Side-chain changes in a minibinder against a GAF domain-containing protein

A histidine sits amid the helical part of this binding site, with glutamines, leucines, a valine and acidic residues nearby. The site belongs to a GAF domain-containing protein from Bacillaceae, and the binder is a three-helix minibinder of 64 residues. All structures and outcomes described here are computed from models of the interface, not measured.

Target sequence: MENQMILQLLHDLLVDVPCEFAAIAIQIPKGSDVKWKHAAGNLNDKYKRITLRYGKGIAGRVISTGTPIHLDRFPDNIIGRDLEYPIMLAEKLISAYAVPILLNGSAKGVLMVGRRVKKPFQLHEQKAVRDYTNKLEKVVFSHD

Starting binder sequence: SEAERLQERLARRFERRVGRRLGAGTPLAERIVRQFRAFLADVARKHSLEDVKRFFREQIAKYQ

This is the structural model for those sequences.
Amino acid sequence: MENQMILQLLHDLLVDVPCEFAAIAIQIPKGSDVKWKHAAGNLNDKYKRITLRYGKGIAGRVISTGTPIHLDRFPDNIIGRDLEYPIMLAEKLISAYAVPILLNGSAKGVLMVGRRVKKPFQLHEQKAVRDYTNKLEKVVFSHD
Amino acid sequence: SEAERLQERLARRFERRVGRRLGAGTPLAERIVRQFRAFLADVARKHSLEDVKRFFREQIAKYQ
Repeated sequence: MENQMILQLLHDLLVDVPCEFAAIAIQIPKGSDVKWKHAAGNLNDKYKRITLRYGKGIAGRVISTGTPIHLDRFPDNIIGRDLEYPIMLAEKLISAYAVPILLNGSAKGVLMVGRRVKKPFQLHEQKAVRDYTNKLEKVVFSHD
Repeated sequence: SEAERLQERLARRFERRVGRRLGAGTPLAERIVRQFRAFLADVARKHSLEDVKRFFREQIAKYQ
């Protein structure tokens, strides 16, 4: 039932921030690759097929740097080319805010929220997203 | 059944919350509510009746 609790929290994020898309990526334990594991508000299931190298894409960069990424209007002012951000393309996202989820002080996961219009996430919305990471850190890395 | 009643209660509470925050009847609100109802149906399909009831009761008890 922990996966159901995670999905419930993602649906709550859609309302509380508010936003159109919420998802969690996790770094694979036996490597450095990053995969999207959970989503709410998604248009399709393409996120399940995305694998990111360490330091690549929005989730790979959040994990490698340990710092949030905020995109005002994708693909404006991004590092690299838009093809390096497959989640933004797959979900037709324009604005995004992505924060690390910590395991023992290290960024091993990512919580991302997104919108399909240019509406950047305000500081109070960013705080709401970060507050959700505190709950998620306790369940997302459980040893099932 | 009780599980079906709990499921509908949770869905309607979520729908009212979405309506207050995002405006009832907007395309975004309708899509979010539809996806949440599909999520609840998936939970009910994939788990035992007792696990489903426990989960729905727990979510209702959390003031969402």

In the starting model, the binder's Phe14, Phe36 and Phe39 gather around that histidine, target His11. The binder's first helix lies along target Val15 and Asp16, its second reaches from target Glu20 to Gln4, and its third meets the start of the target chain. Each variant is made from the running best, initially this design, and compared with it.

Q: What happens when the binder takes Gln35Asn in its second helix and Asp51Gly in its third?

A: The variant ranks far worse. Gln35 had hydrogen-bonded to the backbone of target Gly41, while Asp51 only grazed target Met1. The variant cannot be placed reliably, so its contacts are unknown. Asparagine may be too short to reach the target loop, and glycine may loosen the helix, but the two effects cannot be separated.

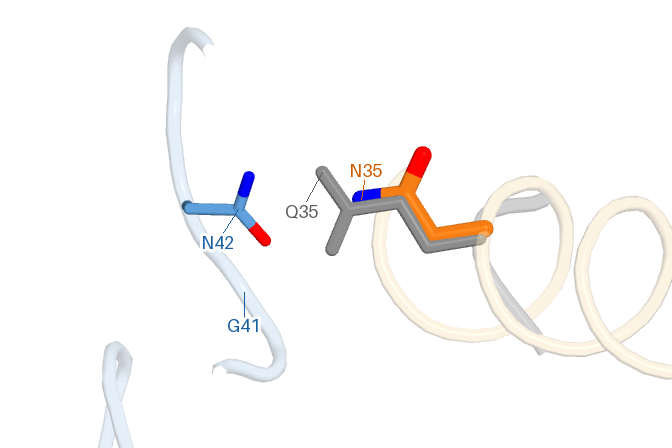
Gln35Asn overlaid on the earlier pose near target Gly41 and Asn42, with the old side chain gray, the new one orange and target residues blue. Here and below, any dashes link polar atoms that lie close in one sampled model; the text goes by what most predictions agree on, which may be fewer bonds.

Q: How does Phe39Gln, in the binder's second helix, fare?

A: It is predicted to destabilize the complex severely. The phenylalanine ring lies against target Gln4, Leu7, Gln8 and His11, and with glutamine there is no dependable bound arrangement. A flexible polar chain probably cannot replace a broad ring spanning successive turns of the target helix.

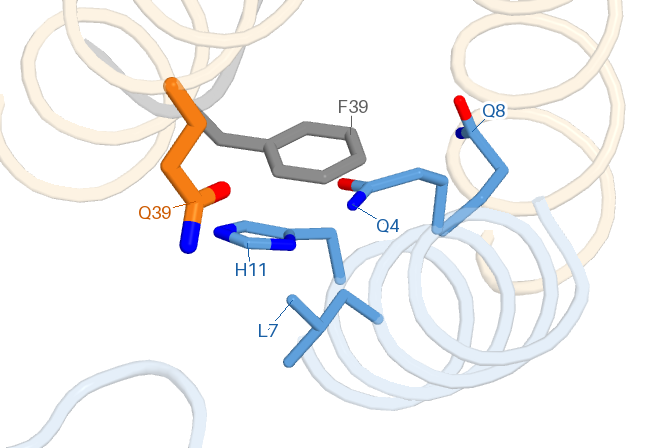
Phe39Gln superimposed on the earlier pose, with target Gln4, Leu7, Gln8 and His11.

Q: One turn farther along the same binder helix, what does Val43His do?

A: The modelled interface deteriorates sharply. Valine rests against target Gln4, whereas the histidine variant has no trustworthy placement. A larger, more polar ring may fit poorly in a space suited to a compact hydrocarbon.

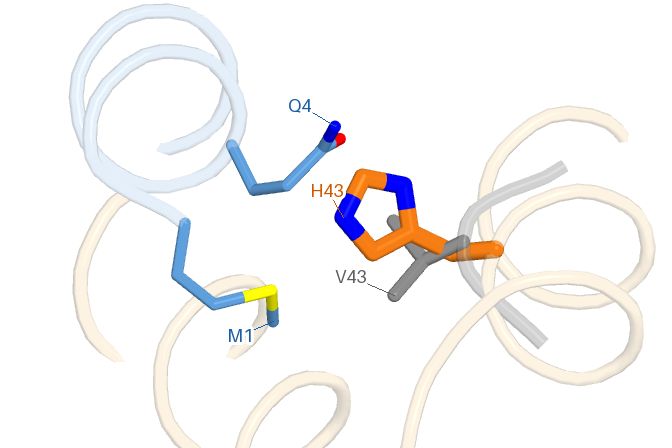
Val43His laid onto the earlier pose beside target Met1 and Gln4.

Q: What follows from pairing Arg17Leu in the binder's first helix with Lys62Ile in its third?

A: The pair is expected to hurt greatly. Arg17 had formed salt bridges with target Asp12 and Asp16, and Lys62 had no consistent partner. The variant's position is uncertain. Removing both positive charges may weaken attraction to this acidic stretch, though neither substitution can be blamed individually.

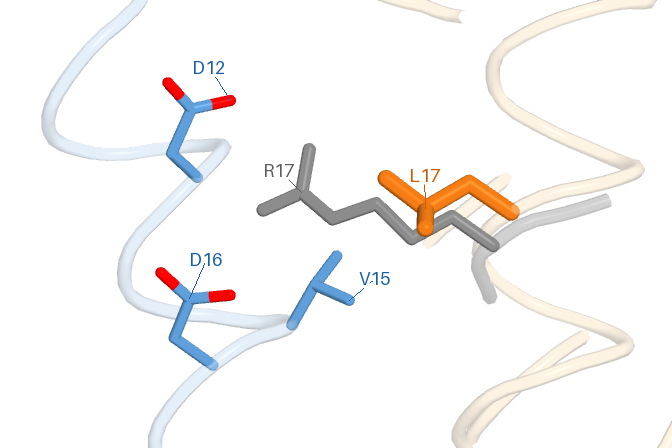
Arg17Leu with target Asp12, Val15 and Asp16.

Q: What is the effect of Phe36Tyr in the binder's second helix?

A: It is predicted to improve binding, and the variant becomes the running best. Tyrosine keeps the ring's contacts with target Gln8 and His11 and adds a hydrogen bond to Gln8. The gain likely comes from offering a hydroxyl to a polar neighbor without giving up aromatic packing.

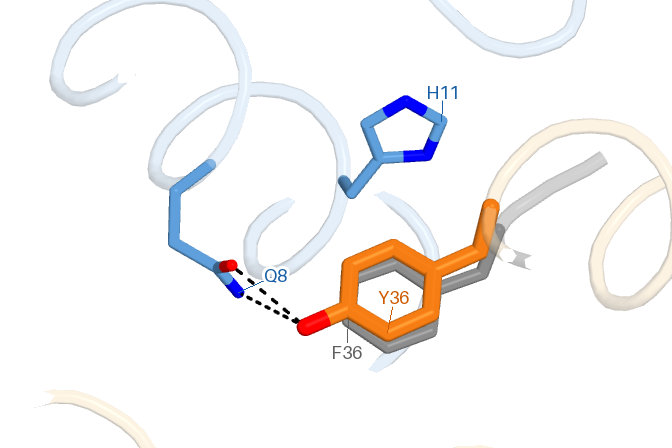
Phe36Tyr beside target Gln8 and His11.

Q: How does the binder respond to Phe14Arg in its first helix, together with His47Ala in the loop after its second?

A: This variant ranks far below the running best. Phe14 had covered target His11 and Val15, while His47 only brushed target Gln4, and no convincing complex emerges after the change. Putting a charge in place of a packed ring seems the likelier cause, but the pairing leaves that unproven.

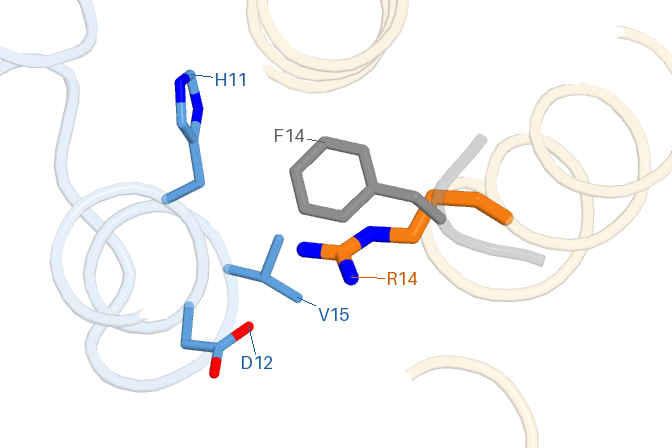
Phe14Arg with target His11, Asp12 and Val15.

Q: What comes of Leu28Gln in the binder's second helix combined with His47Asn in the following loop?

A: The modelled interface improves, and both substitutions are carried forward. Gln28 lies against target Glu20, as leucine did. Asn47 touches target Met1 and hydrogen-bonds to Gln4, which histidine had scarcely reached, and binder Arg21 gains contact with target Pro18. Amides plausibly suit these polar ends of the site, although the credit cannot be assigned to either one.

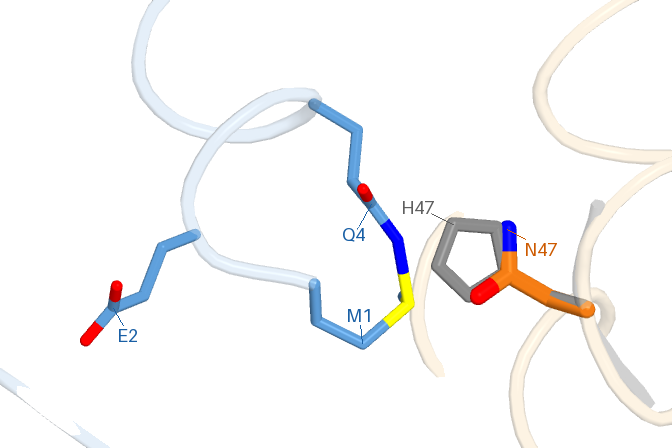
His47Asn near target Met1, Glu2 and Gln4.

Q: What does Arg17Leu do as a single substitution in the binder's first helix?

A: It is predicted to stabilize the complex and joins the running best. Leucine gives up the salt bridges to target Asp12 and Asp16 but stays against Val15. Elsewhere, binder Leu22 gains contact with target Cys19, binder Gln28 and Tyr63 form hydrogen bonds to target Arg116 and Gln8 respectively, and binder Phe55 leaves target Gln4.

Exposed salt bridges often contribute little because water competes for the charges, and leucine may let the binder settle more favorably. The earlier setback with this substitution therefore probably reflects Lys62Ile or the different surrounding sequence.

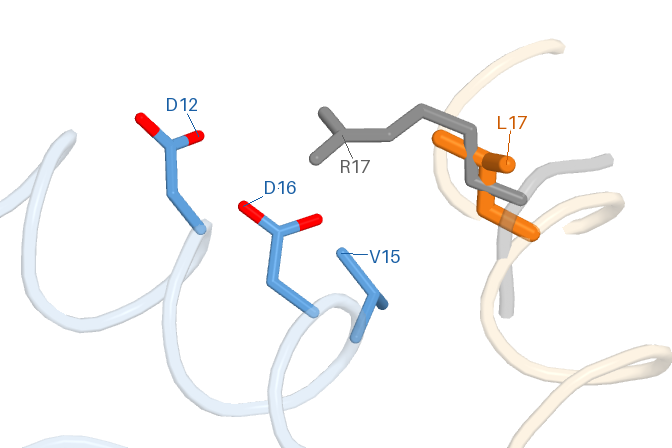
Arg17Leu alongside target Asp12, Val15 and Asp16.

Q: How does shortening a side chain in the binder's second helix, with Gln28Asn, turn out?

A: The ranking is essentially unchanged, and Gln28 stays. Asparagine keeps the hydrogen bonds to target Glu20 and Arg116 while losing the packing against Glu20. This suggests that either amide can serve and that the extra length matters little.

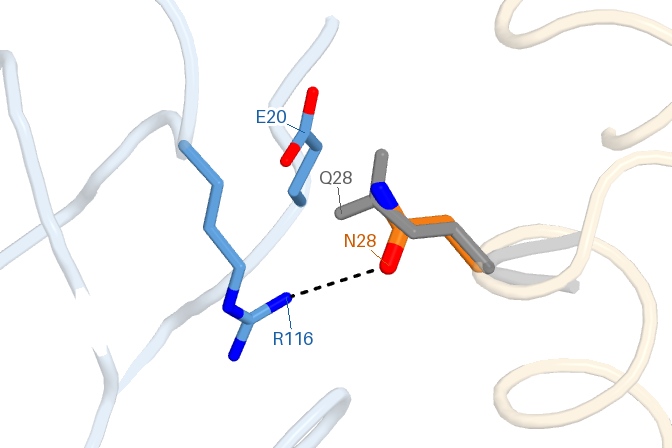
Gln28Asn with target Glu20 and Arg116.

Q: What happens with Tyr36Asn in the binder's second helix?

A: It is predicted to impair binding severely. Tyrosine had hydrogen-bonded to target Gln8 and pressed against Gln8 and His11, and the variant cannot be positioned with confidence. Asparagine can also form hydrogen bonds, but it is much shorter. Since phenylalanine supports a bound pose too, the ring appears to be the main requirement and the hydroxyl a bonus.

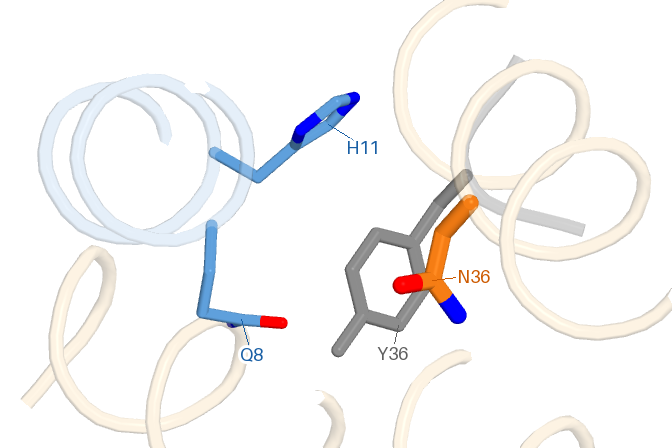
Tyr36Asn overlaid on the earlier pose, with target Gln8 and His11.

Q: Where do Leu17Arg in the first helix and Val43Ile in the second leave the binder?

A: It ranks worse, so neither is kept. Arg17 recovers its salt bridges to target Asp12 and Asp16 and still touches Val15, while Ile43 meets target Gln4 as valine did. However, binder Leu22, Gln28 and Asn47 lose their contacts with target Cys19, Arg116 and Met1 respectively. This fits the earlier preference for leucine at position 17, though isoleucine may contribute.

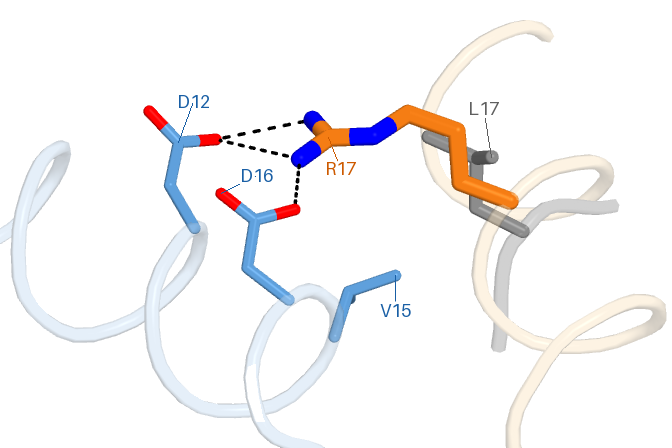
Leu17Arg near target Asp12, Val15 and Asp16.

Q: What results from Arg21Phe and Leu22Phe, side by side late in the binder's first helix?

A: Together they are expected to hurt badly. Arg21 had hydrogen-bonded to the backbone of target Val15 and leaned on Pro18, while Leu22 sat against target Pro18 and Cys19. No reliable pose remains. Phenylalanine's side chain cannot supply that hydrogen bond, and adjacent rings may crowd the target loop, so either substitution could be responsible.

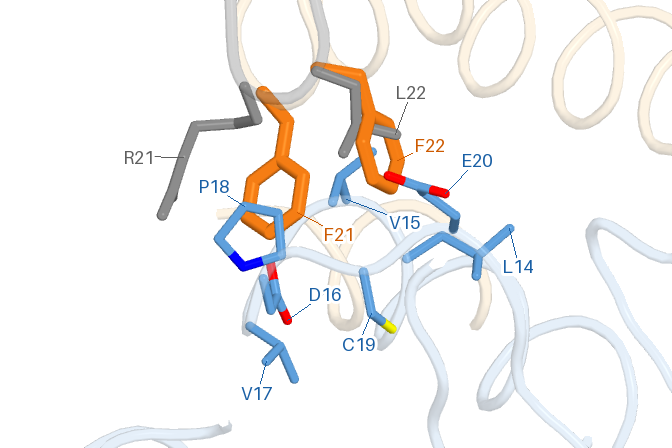
Arg21Phe and Leu22Phe laid onto the earlier pose, with target residues Leu14 through Glu20.

Q: How does Lys62Trp, late in the binder's third helix, compare with the running best?

A: It is predicted to destabilize the complex greatly. Although Lys62 had no regular partner in the starting design, it now forms a salt bridge with target Asp12. The tryptophan variant has no well-defined placement. Losing the charge and adding bulk beside an acidic patch may both matter.

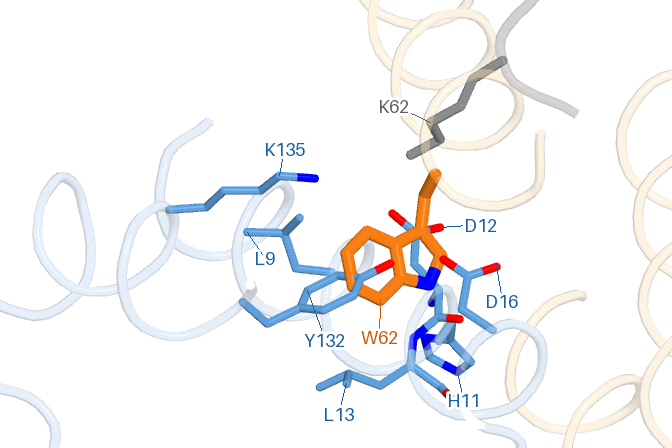
Lys62Trp superimposed on the earlier pose, with target residues including Asp12, Asp16, Tyr132 and Lys135.

Q: What does Phe14Leu do in the binder's first helix?

A: The modelled interface deteriorates markedly. Phenylalanine lies across target His11 and Val15, while leucine leaves the binder's position unresolved. Hydrophobic character alone seems insufficient, perhaps because a flat ring is needed to cover both residues well.

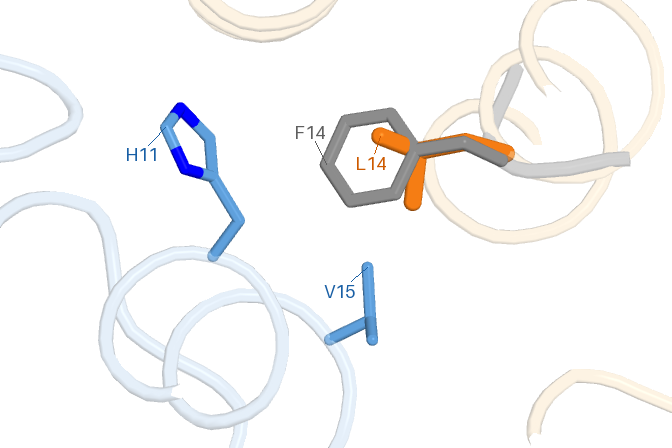
Phe14Leu overlaid on the earlier pose beside target His11 and Val15.

Q: How does the binder fare with Gln35Arg in its second helix and Gln59Phe in its third?

A: The combination is predicted to impair binding and is dropped. Arg35 keeps a hydrogen bond to the backbone of target Asn42 but loses glutamine's bond and packing with Gly41. Phe59 retains contact with target Gln8 and adds Met5. Meanwhile, binder Gln28 loses its bond to target Arg116, and binder Lys62 comes near the like charge of target Lys135. These polar costs may outweigh the added packing, but neither substitution is tested alone.

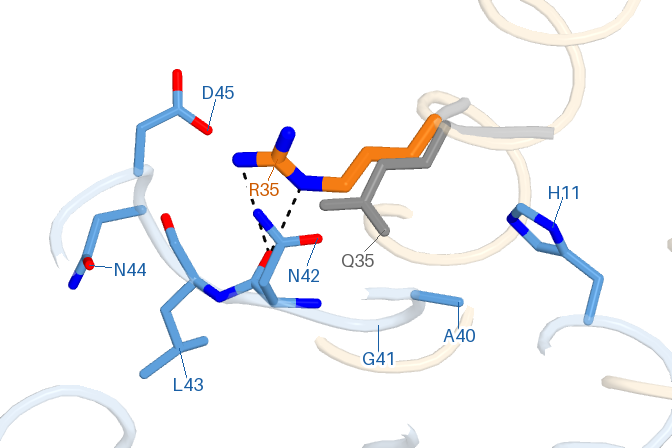
Gln35Arg with target His11 and the stretch from Ala40 to Asp45.

Q: What is the outcome of Phe14Val in the binder's first helix?

A: The variant ranks far worse. The binder adopts a different pose, in which valine makes no lasting contact with the target, whereas phenylalanine had touched target His11 and Val15. As with leucine, a smaller aliphatic side chain apparently cannot stand in for the ring.

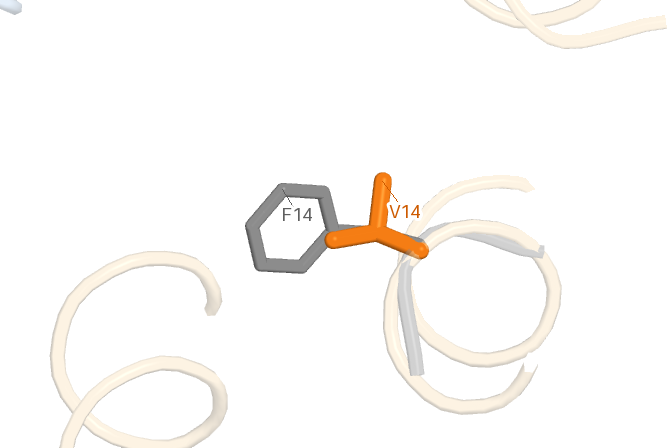
Phe14Val with the old binder laid onto the new pose, where no target residue is near enough to be drawn.

The best design overall carries Arg17Leu, Leu28Gln, Phe36Tyr and His47Asn. It ranks far better than the start, and its interface is predicted with confidence.

Final binder sequence: SEAERLQERLARRFERLVGRRLGAGTPQAERIVRQYRAFLADVARKNSLEDVKRFFREQIAKYQ

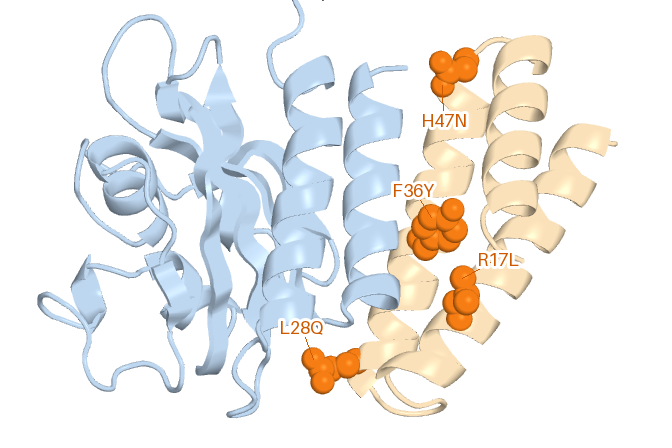
The whole final complex, with the target pale blue, the binder pale orange and the side chains that differ from the start as orange spheres.

Against this target, the predictions favor an aromatic cluster around target His11: phenylalanine at binder positions 14 and 39, and tyrosine at 36, which also bonds to target Gln8. Beside it they favor aliphatic packing, with binder Leu17 on target Val15, binder Leu22 on target Pro18 and Cys19, and binder Val43 on target Gln4.

Around the rim, the favored design uses amides: glutamine or asparagine at binder position 28 for target Glu20 and Arg116, glutamine at 35 for the backbone of target Gly41 and Asn42, and asparagine at 47 for target Gln4. It also keeps binder Arg21 for the backbone of target Val15 and binder Lys62 for target Asp12. The evidence at positions 21, 22, 35 and 47 comes only from paired substitutions and is less certain.

The predictions disfavor replacing the central rings with smaller or non-aromatic side chains, introducing histidine at 43 or tryptophan at 62, and choosing arginine over leucine at 17 merely for its salt bridges.